# Tuning a nanobody against molybdopterin converting factor subunit 2

The target is subunit 2 of molybdopterin converting factor from Cutibacterium.

Target sequence: MQIHTEITSSPLNLTAIRQWVGDPAAGAVVTFEGVVRDHDHGVGVTGITYSAHPSATDTLARVVAHFAECEGIRAIAVEHRVGQLIVGDVALALAVAGEHRREAFTCAMEIIDAVKAEVPIWKQQFLLEGGYEWGGLP

Starting nanobody, numbered sequentially rather than by an antibody scheme: EVQLQASGGGLVQAGGSLRLSCAASRSLSDFLSMGWYRQAPGKQRELVASITIDGITNYPDSVKGRFAISRDNAENTVYLQMNSLKPEDTAVYYCNTVDFDLREFWGQGTQVTVSS

This is the structural model for those sequences.
């Protein structure tokens, strides 16, 4: 199984991530985008800063590596962006290539949940009415 | 607990510069975020600058390009360099930190007065 993980301050390249997991034996590819929204909990948001603990890169790799034994999965790619993002920017991008759709969707959902639960990344949300709030723990 | 000691305030003429310091009683690596706020009489406290553990800075438009936050991890100290000061920058300046449990800690204020 091929696994790629990265935390980067650069915009995520969704086309490259999707192509990277390509495999002739994979009949299904599932992708996911975590996109910055214009609101959170009913409050308007103008922008988000994502900040990562120094251990976040190693933690992301370790969390995703637990899925290396998923049956019927050929490749996994997960990237998280940090820094200052605006509404519409992609903060998290994932692709999972599986032999069939069921295992690909199941694996993708479990990886997303594990990343959000275990990777030490926080978000600082800048509010439409002024001020900000920290959040981003699952 | 966490103690934050802010210093460096004073009286300065418009167009001048000032550097504020905030000494922390603990390693700066214990904090997700460190920042400076200000409050003028009759106004709400507002963010002036913040810096995250991974070095990301944020400034409101009112000070962007004039103010710079920085830190010295060896001295457990956060700085605010204020340039091109204006009378509207007159306020009490507070430093704060936010830990990884999102608890906030605040220092004493230091007065900055900008005369015309």
């Amino acid at each position: 199984m091929q696994i790629h993980t990265e935390i980067t301050s650069s915009p995520l390249n969704l086309t490259a991530i999707r192509q990277w997991v390509g495999d002739p034996a994979a009949g299904a590819v599932v992708t996911f985008e975590g996109v910055v929204r214009d609101h959170d909990h009913g409050v308007g948001v103008t922008g988000i800063t994502y900040s990562a603990h120094p251990s976040a890169t190693d933690t992301l790799a370790r969390v995703v590596a637990h899925f290396a034994e998923c049956e019927g999965i050929r490749a996994i790619a997960v990237e998280h962006r940090v820094g200052q993002l605006i509404v519409g920017d992609v903060a998290l991008a994932l692709a999972v290539a599986g032999e069939h759709r069921r295992e690909a969707f199941t694996c993708a959902m479990e990886i997303i949940d594990a990343v959000k639960a275990e990777v030490p990344i926080w978000k600082q949300q800048f509010l439409l009415e002024g001020g900000y709030e920290w959040g981003g723990l699952p | 607990e966490v103690q934050l000691q802010a210093s460096g305030g004073g009286l300065v003429q418009a167009g001048g510069s000032l550097r504020l310091s905030c000494a922390a009683s603990r390693s700066l690596s214990d904090f997700l975020s460190m920042g400076w706020y200000r409050q003028a009489p009759g106004k709400q406290r507002e963010l002036v600058a913040s810096i995250t553990i991974d070095g990301i800075t944020n400034y409101p438009d009112s000070v962007k390009g004039r103010f710079a936050i920085s830190r010295d991890n060896a001295e457990n100290t956060v700085y605010l360099q204020m340039n091109s000061l204006k009378p509207e920058d007159t306020a009490v300046y507070y430093c704060n930190t936010v830990d990884f449990d999102l608890r906030e800690f605040w220092g004493q204020g230091t007065q900055v007065t900008v005369s015309s």

Every structure and binding outcome here is a computer prediction, not a measurement.

## CDR3 and CDR1

The first step changes binder Arg103 to Thr in CDR3, where the arginine has no lasting contact with the target. Think of this mutation as roughly neutral for predicted binding. The threonine finds no steady partner either, and the starting nanobody remains the best design so far.

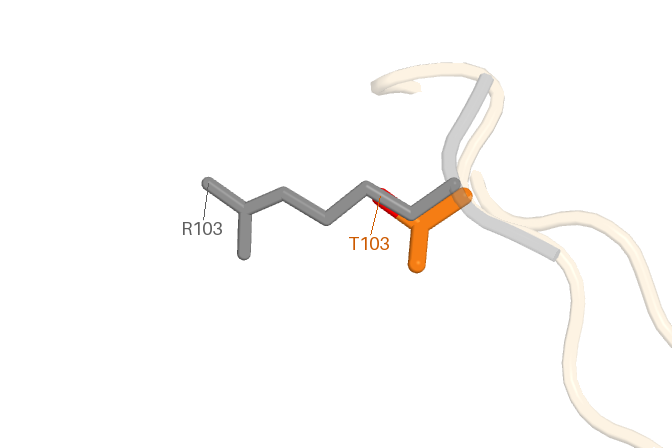
Arg103 to Thr, with the old side chain gray and the new one orange; target residues, blue in close-ups, are too distant to appear here. The close-ups each come from a single predicted structure, whose polar contacts are dashed; some don't hold up in repeat predictions, and the text doesn't count them.

In CDR1, binder Leu32 rests against target Trp122 and Trp134, and Leu32 to Gly removes its side chain. If this mutation were made, binding would be expected to suffer badly. The model cannot place the variant with confidence. Glycine probably leaves the two indole rings uncovered, and may also make the loop floppier. Leu32 stays.

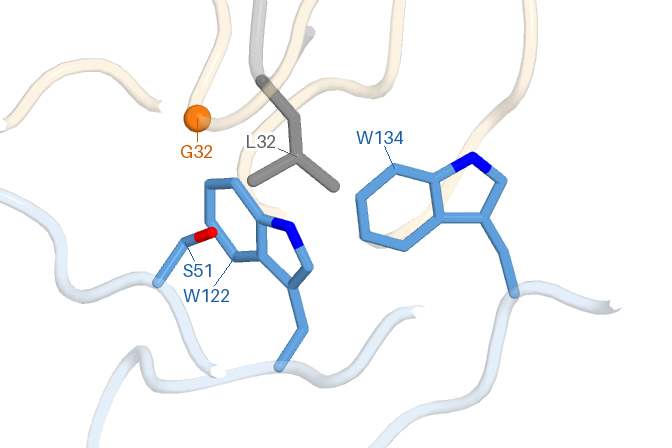
Binder Leu32 to Gly, beside target Ser51, Trp122 and Trp134.

## CDR2 and the strand around target Ser51

Next comes Thr52 to Phe in the binder's CDR2. The threonine hydrogen-bonds to target Ser51 and lies against both that serine and Trp134. This mutation is expected to strengthen the complex, and it is carried forward.

The phenylalanine gives up the hydrogen bond but spans target Thr49, Ser51 and Trp134, so a broad ring over these strands seems worth more than one polar contact. The framework contacts shift too. Binder Tyr37 moves its hydrogen bond from target Tyr132 to Gln124, and binder Leu47 leaves target Tyr132 for Phe126. In the loops, binder Leu102 picks up target Trp122, while binder Ile56 loses target Thr49.

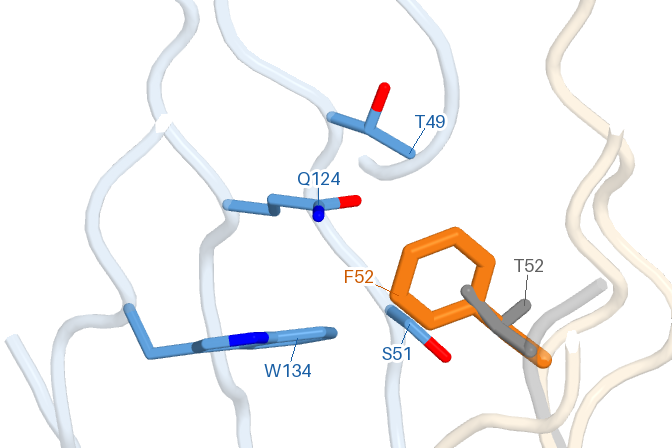
Binder Thr52 to Phe, with target Thr49, Ser51, Gln124 and Trp134.

Next door, binder Ile53 leans on Pro54 in a target loop, and the step is Ile53 to Phe. With this mutation present, the binder's hold is predicted to loosen sharply. No reliable arrangement of the complex emerges. My guess is that the space beside the proline suits a compact aliphatic group and cannot take a rigid ring. Ile53 is retained.

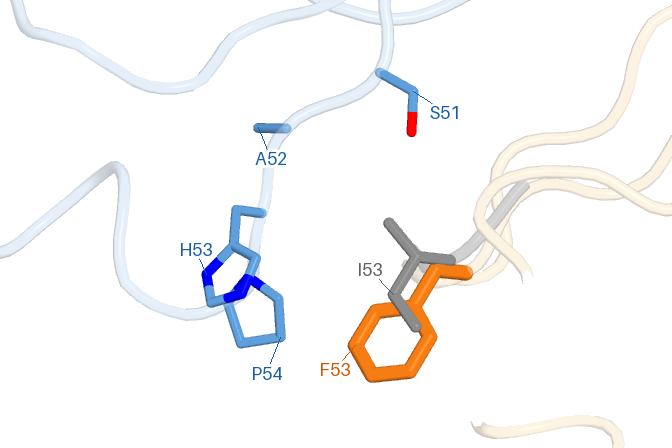
Binder Ile53 to Phe, near target Ser51, Ala52, His53 and Pro54.

Asp54 to Lys reverses a charge on the binder. The aspartate sits against target Ser51 and hydrogen-bonds both to it and to the backbone of Ala52. For predicted binding, the mutation is harmful. The nanobody docks differently, with the lysine against Pro138 at the target's C-terminus. Lysine is longer and its charged amine cannot accept hydrogen bonds, so the change probably removes an anchor that positions CDR2. Asp54 stays.

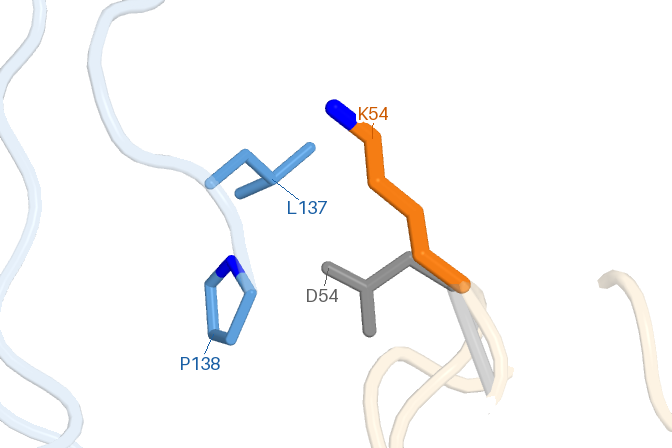
Binder Asp54 to Lys, with the old binder laid onto the new pose beside target Leu137 and Pro138.

Back at binder position 52, Phe52 to Pro replaces the ring that covers target Thr49, Ser51 and Trp134. In the model, this mutant should bind less avidly than the best design so far, and it is set aside. Its placement is too uncertain to read contacts from. Proline lacks phenylalanine's reach and constrains the backbone, and either could matter.

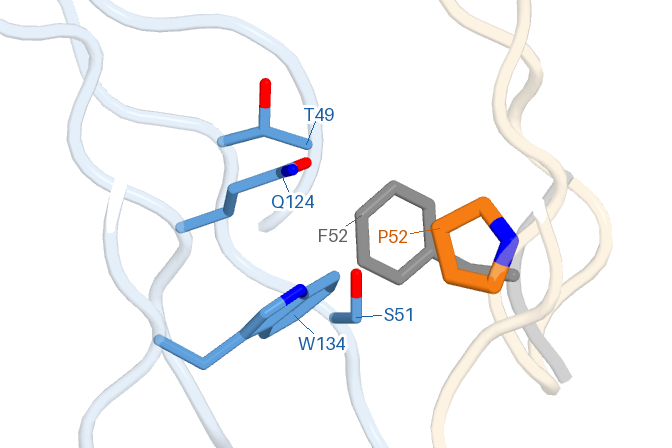
Binder Phe52 to Pro, facing target Thr49, Ser51, Gln124 and Trp134.

Phe52 to Val offers those same three target residues a small, branched side chain. Think of it as a large downgrade in predicted binding. Again there is no trustworthy pose. Valine is shaped much like the original threonine but has no hydroxyl, so it plausibly supplies neither the old hydrogen bond nor the ring's coverage. The binder keeps Phe52.

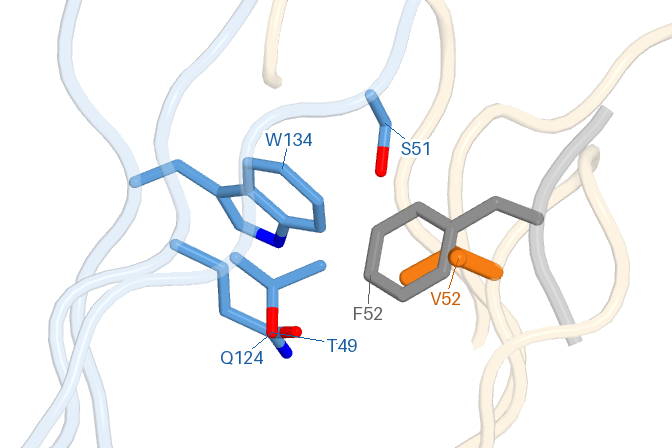
Binder Phe52 to Val, with target Thr49, Ser51, Gln124 and Trp134.

## CDR2 against the target's Val82 and Gly83

Binder Ile56 now lies on the target loop at Val82 and Gly83, and Ile56 to Trp makes it much bulkier. If this mutation were made, binding would probably be compromised, according to the model. The variant settles into no convincing position. A glycine lets a partner come close to the target's backbone, and an indole may be too large for that approach. The tryptophan is dropped.

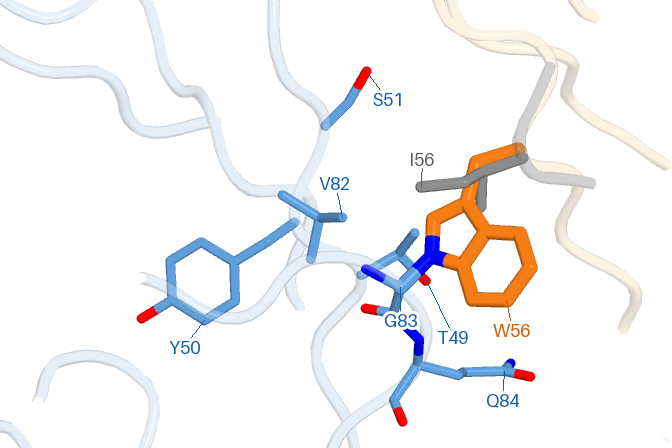
Binder Ile56 to Trp, near target Thr49 through Ser51 and Val82 through Gln84.

Ile56 to Asp instead puts a short, charged side chain at the contact with target Val82 and Gly83. This is expected to weaken the complex greatly. The geometry is again unresolved, but a carboxylate would presumably be costly to strip of water against a largely nonpolar patch. Together, the two variants suggest a need for a medium-sized hydrophobic residue, and Ile56 remains.

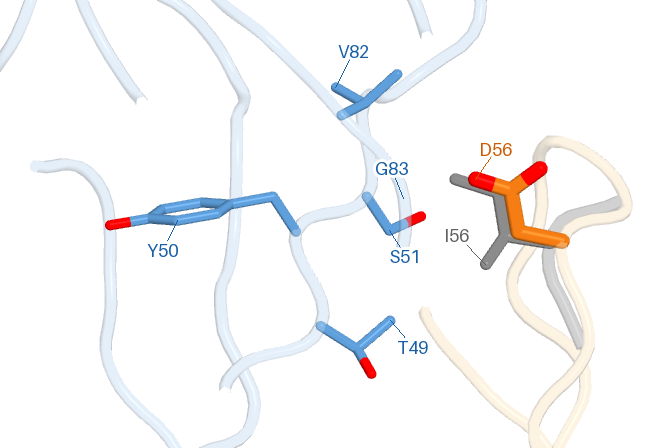
Binder Ile56 to Asp, laid onto the earlier design's pose near target Thr49 through Ser51, Val82 and Gly83.

## The margins of the interface

This step repeats binder Arg103 to Thr, now in the design carrying Phe52. The arginine still has no steady partner on the target. Provided the threonine is present in this background, the binder's hold is predicted to tighten, so Thr103 joins the best design so far. It makes no persistent contact itself, and the contacts explain neither the gain nor why the same mutation was neutral earlier.

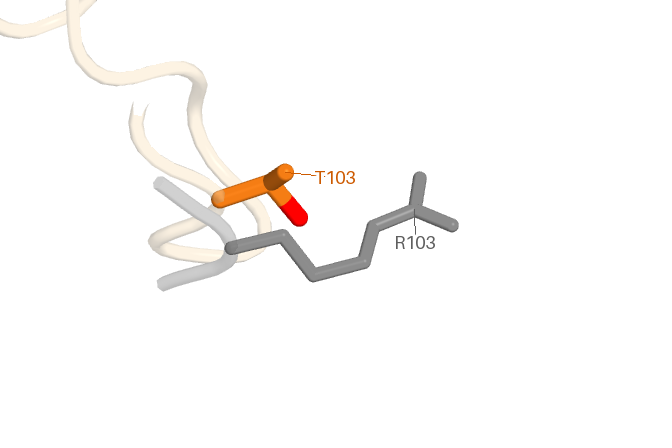
Binder Arg103 to Thr, with no target residue near enough to draw.

In CDR2, binder Thr57 only grazes target Gln84, and the mutation is Thr57 to Leu. For modelled binding, it is beneficial, and it is kept alongside Phe52 and Thr103.

Leu57 hydrogen-bonds through its backbone to target Gln84, as the threonine did in the starting design. Binder Asp54 also gains packing against target Ala52, and binder Asn58 against target Gln84. None of this involves the leucine side chain directly, so I suspect it helps by changing how CDR2 sits.

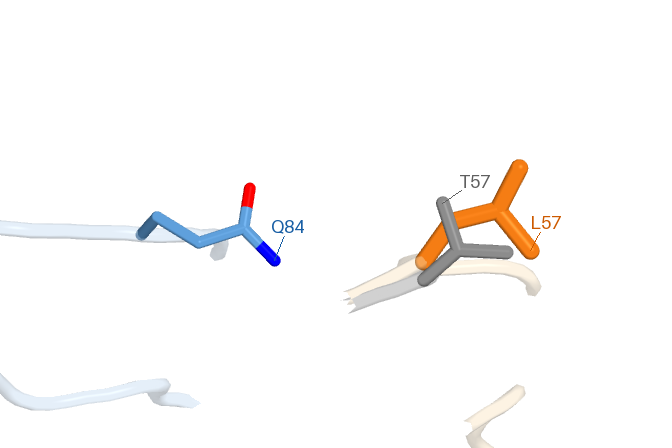
Binder Thr57 to Leu, next to target Gln84.

## The surface around target Trp122 and Trp134

Leu32 to Met puts a longer, unbranched side chain where the binder meets target Trp122 and Trp134. The mutant is predicted to bind far less avidly than the best design so far, and is not kept. Methionine still touches both tryptophans. Elsewhere, binder Asn58 gains contact with target Phe126, while binder Leu57 loses its backbone hydrogen bond to target Gln84. A different fit in CDR1 may unsettle CDR2, although these small shifts hardly account for so large a drop.

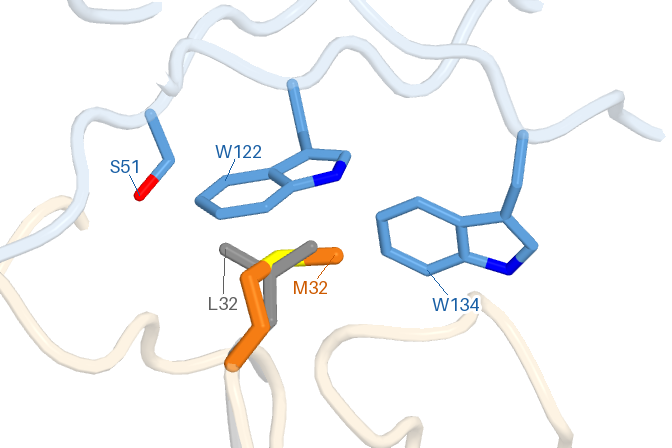
Binder Leu32 to Met, beside target Ser51, Trp122 and Trp134.

Phe52 to Met swaps the binder's ring over target Thr49, Ser51 and Trp134 for a flexible chain. Think of this as a major downgrade in computed binding.

Methionine reaches target Ser51 and Trp134 but misses Thr49, which binder Asn58 now lies against. Asn58 gives up its packing with target Gln84, as binder Asp54 does with target Ala52. With threonine, proline, valine and methionine all falling short, the position seems to favor a broad, flat side chain over mere hydrophobicity. Phe52 stays.

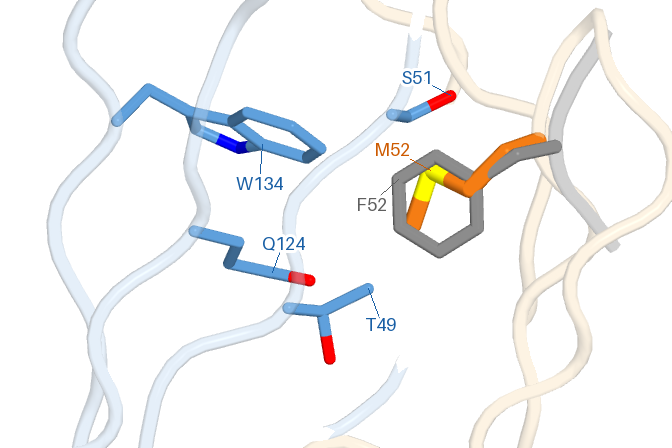
Binder Phe52 to Met, facing target Thr49, Ser51, Gln124 and Trp134.

Leu32 to Val shortens the binder side chain on target Trp122 and Trp134 and moves its branch toward the backbone. If it were made, binding would be expected to weaken. Valine keeps both partners, so the contacts alone do not explain the loss. Since glycine and methionine also fare worse, leucine's particular length and shape probably fit these rings best, and it is retained.

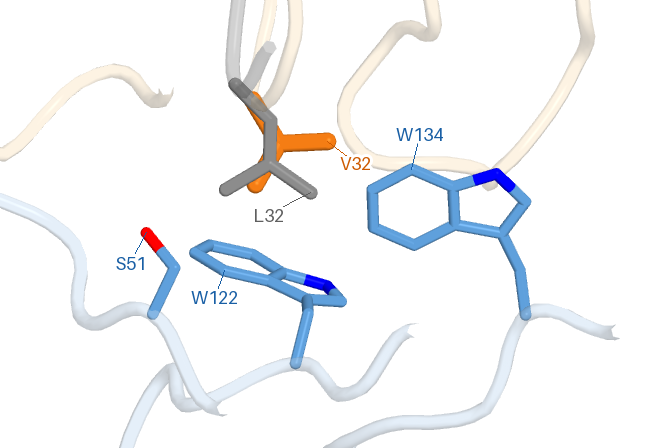
Binder Leu32 to Val, with target Ser51, Trp122 and Trp134.

In CDR3, binder Phe100 lies against target His53 and Trp122, and Phe100 to Ala trims it to a methyl group. This mutation is expected to weaken the complex severely. The model offers no dependable docking for the variant, likely because alanine cannot bridge the two aromatic side chains. The binder keeps Phe100.

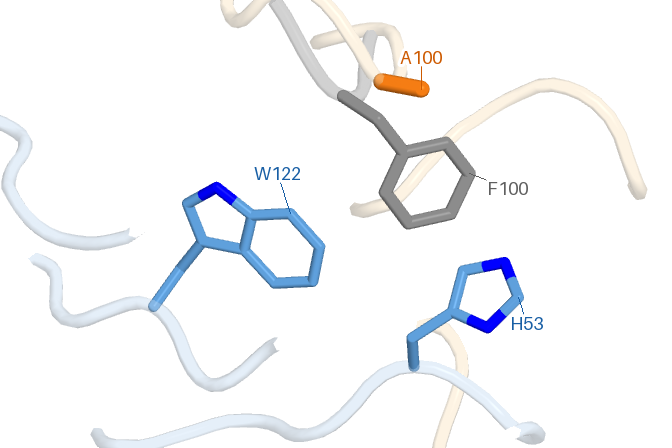
Binder Phe100 to Ala, laid onto the earlier design's pose beside target His53 and Trp122.

## The interface as a whole

The best design overall combines Thr52 to Phe, Thr57 to Leu and Arg103 to Thr. It is predicted to bind far better than the starting nanobody, though confidence in its modelled interface is only moderate.

Final sequence: EVQLQASGGGLVQAGGSLRLSCAASRSLSDFLSMGWYRQAPGKQRELVASIFIDGILNYPDSVKGRFAISRDNAENTVYLQMNSLKPEDTAVYYCNTVDFDLTEFWGQGTQVTVSS

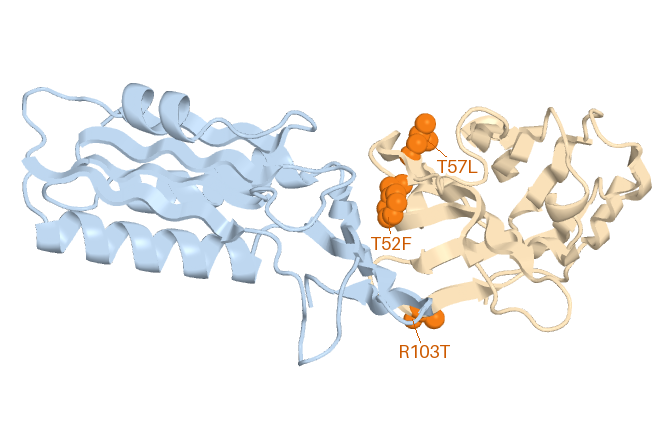
The final complex, with the target pale blue, the binder pale orange and the side chains that differ from the start as orange spheres.

The predictions favor a binder that covers target Trp122 and Trp134 with well-fitted nonpolar side chains: leucine at binder position 32 and phenylalanine at 52 and 100. Binder Ser33, Val98 and Leu102 also touch this patch, and binder Tyr37, Leu47 and Glu104 extend the interface over target Gln124, Phe126 and Tyr132, though none of these binder positions is varied here.

Along the binder's CDR2, the predictions favor isoleucine at 53 and 56, against target Pro54 and the Val82 loop respectively, and aspartate at 54 to hydrogen-bond with target Ser51 and the Ala52 backbone. Leucine at 57 and threonine at 103 appear to help indirectly, the latter showing a benefit only once Phe52 is in place.

They argue against shrinking binder residue 32 or 100, putting bulky rings at 53 or 56, reversing the charge at 54, or placing an acid at 56. Even swapping one hydrophobic residue for another at 32 or 52 costs predicted binding, so this surface appears to care about shape as well as greasiness.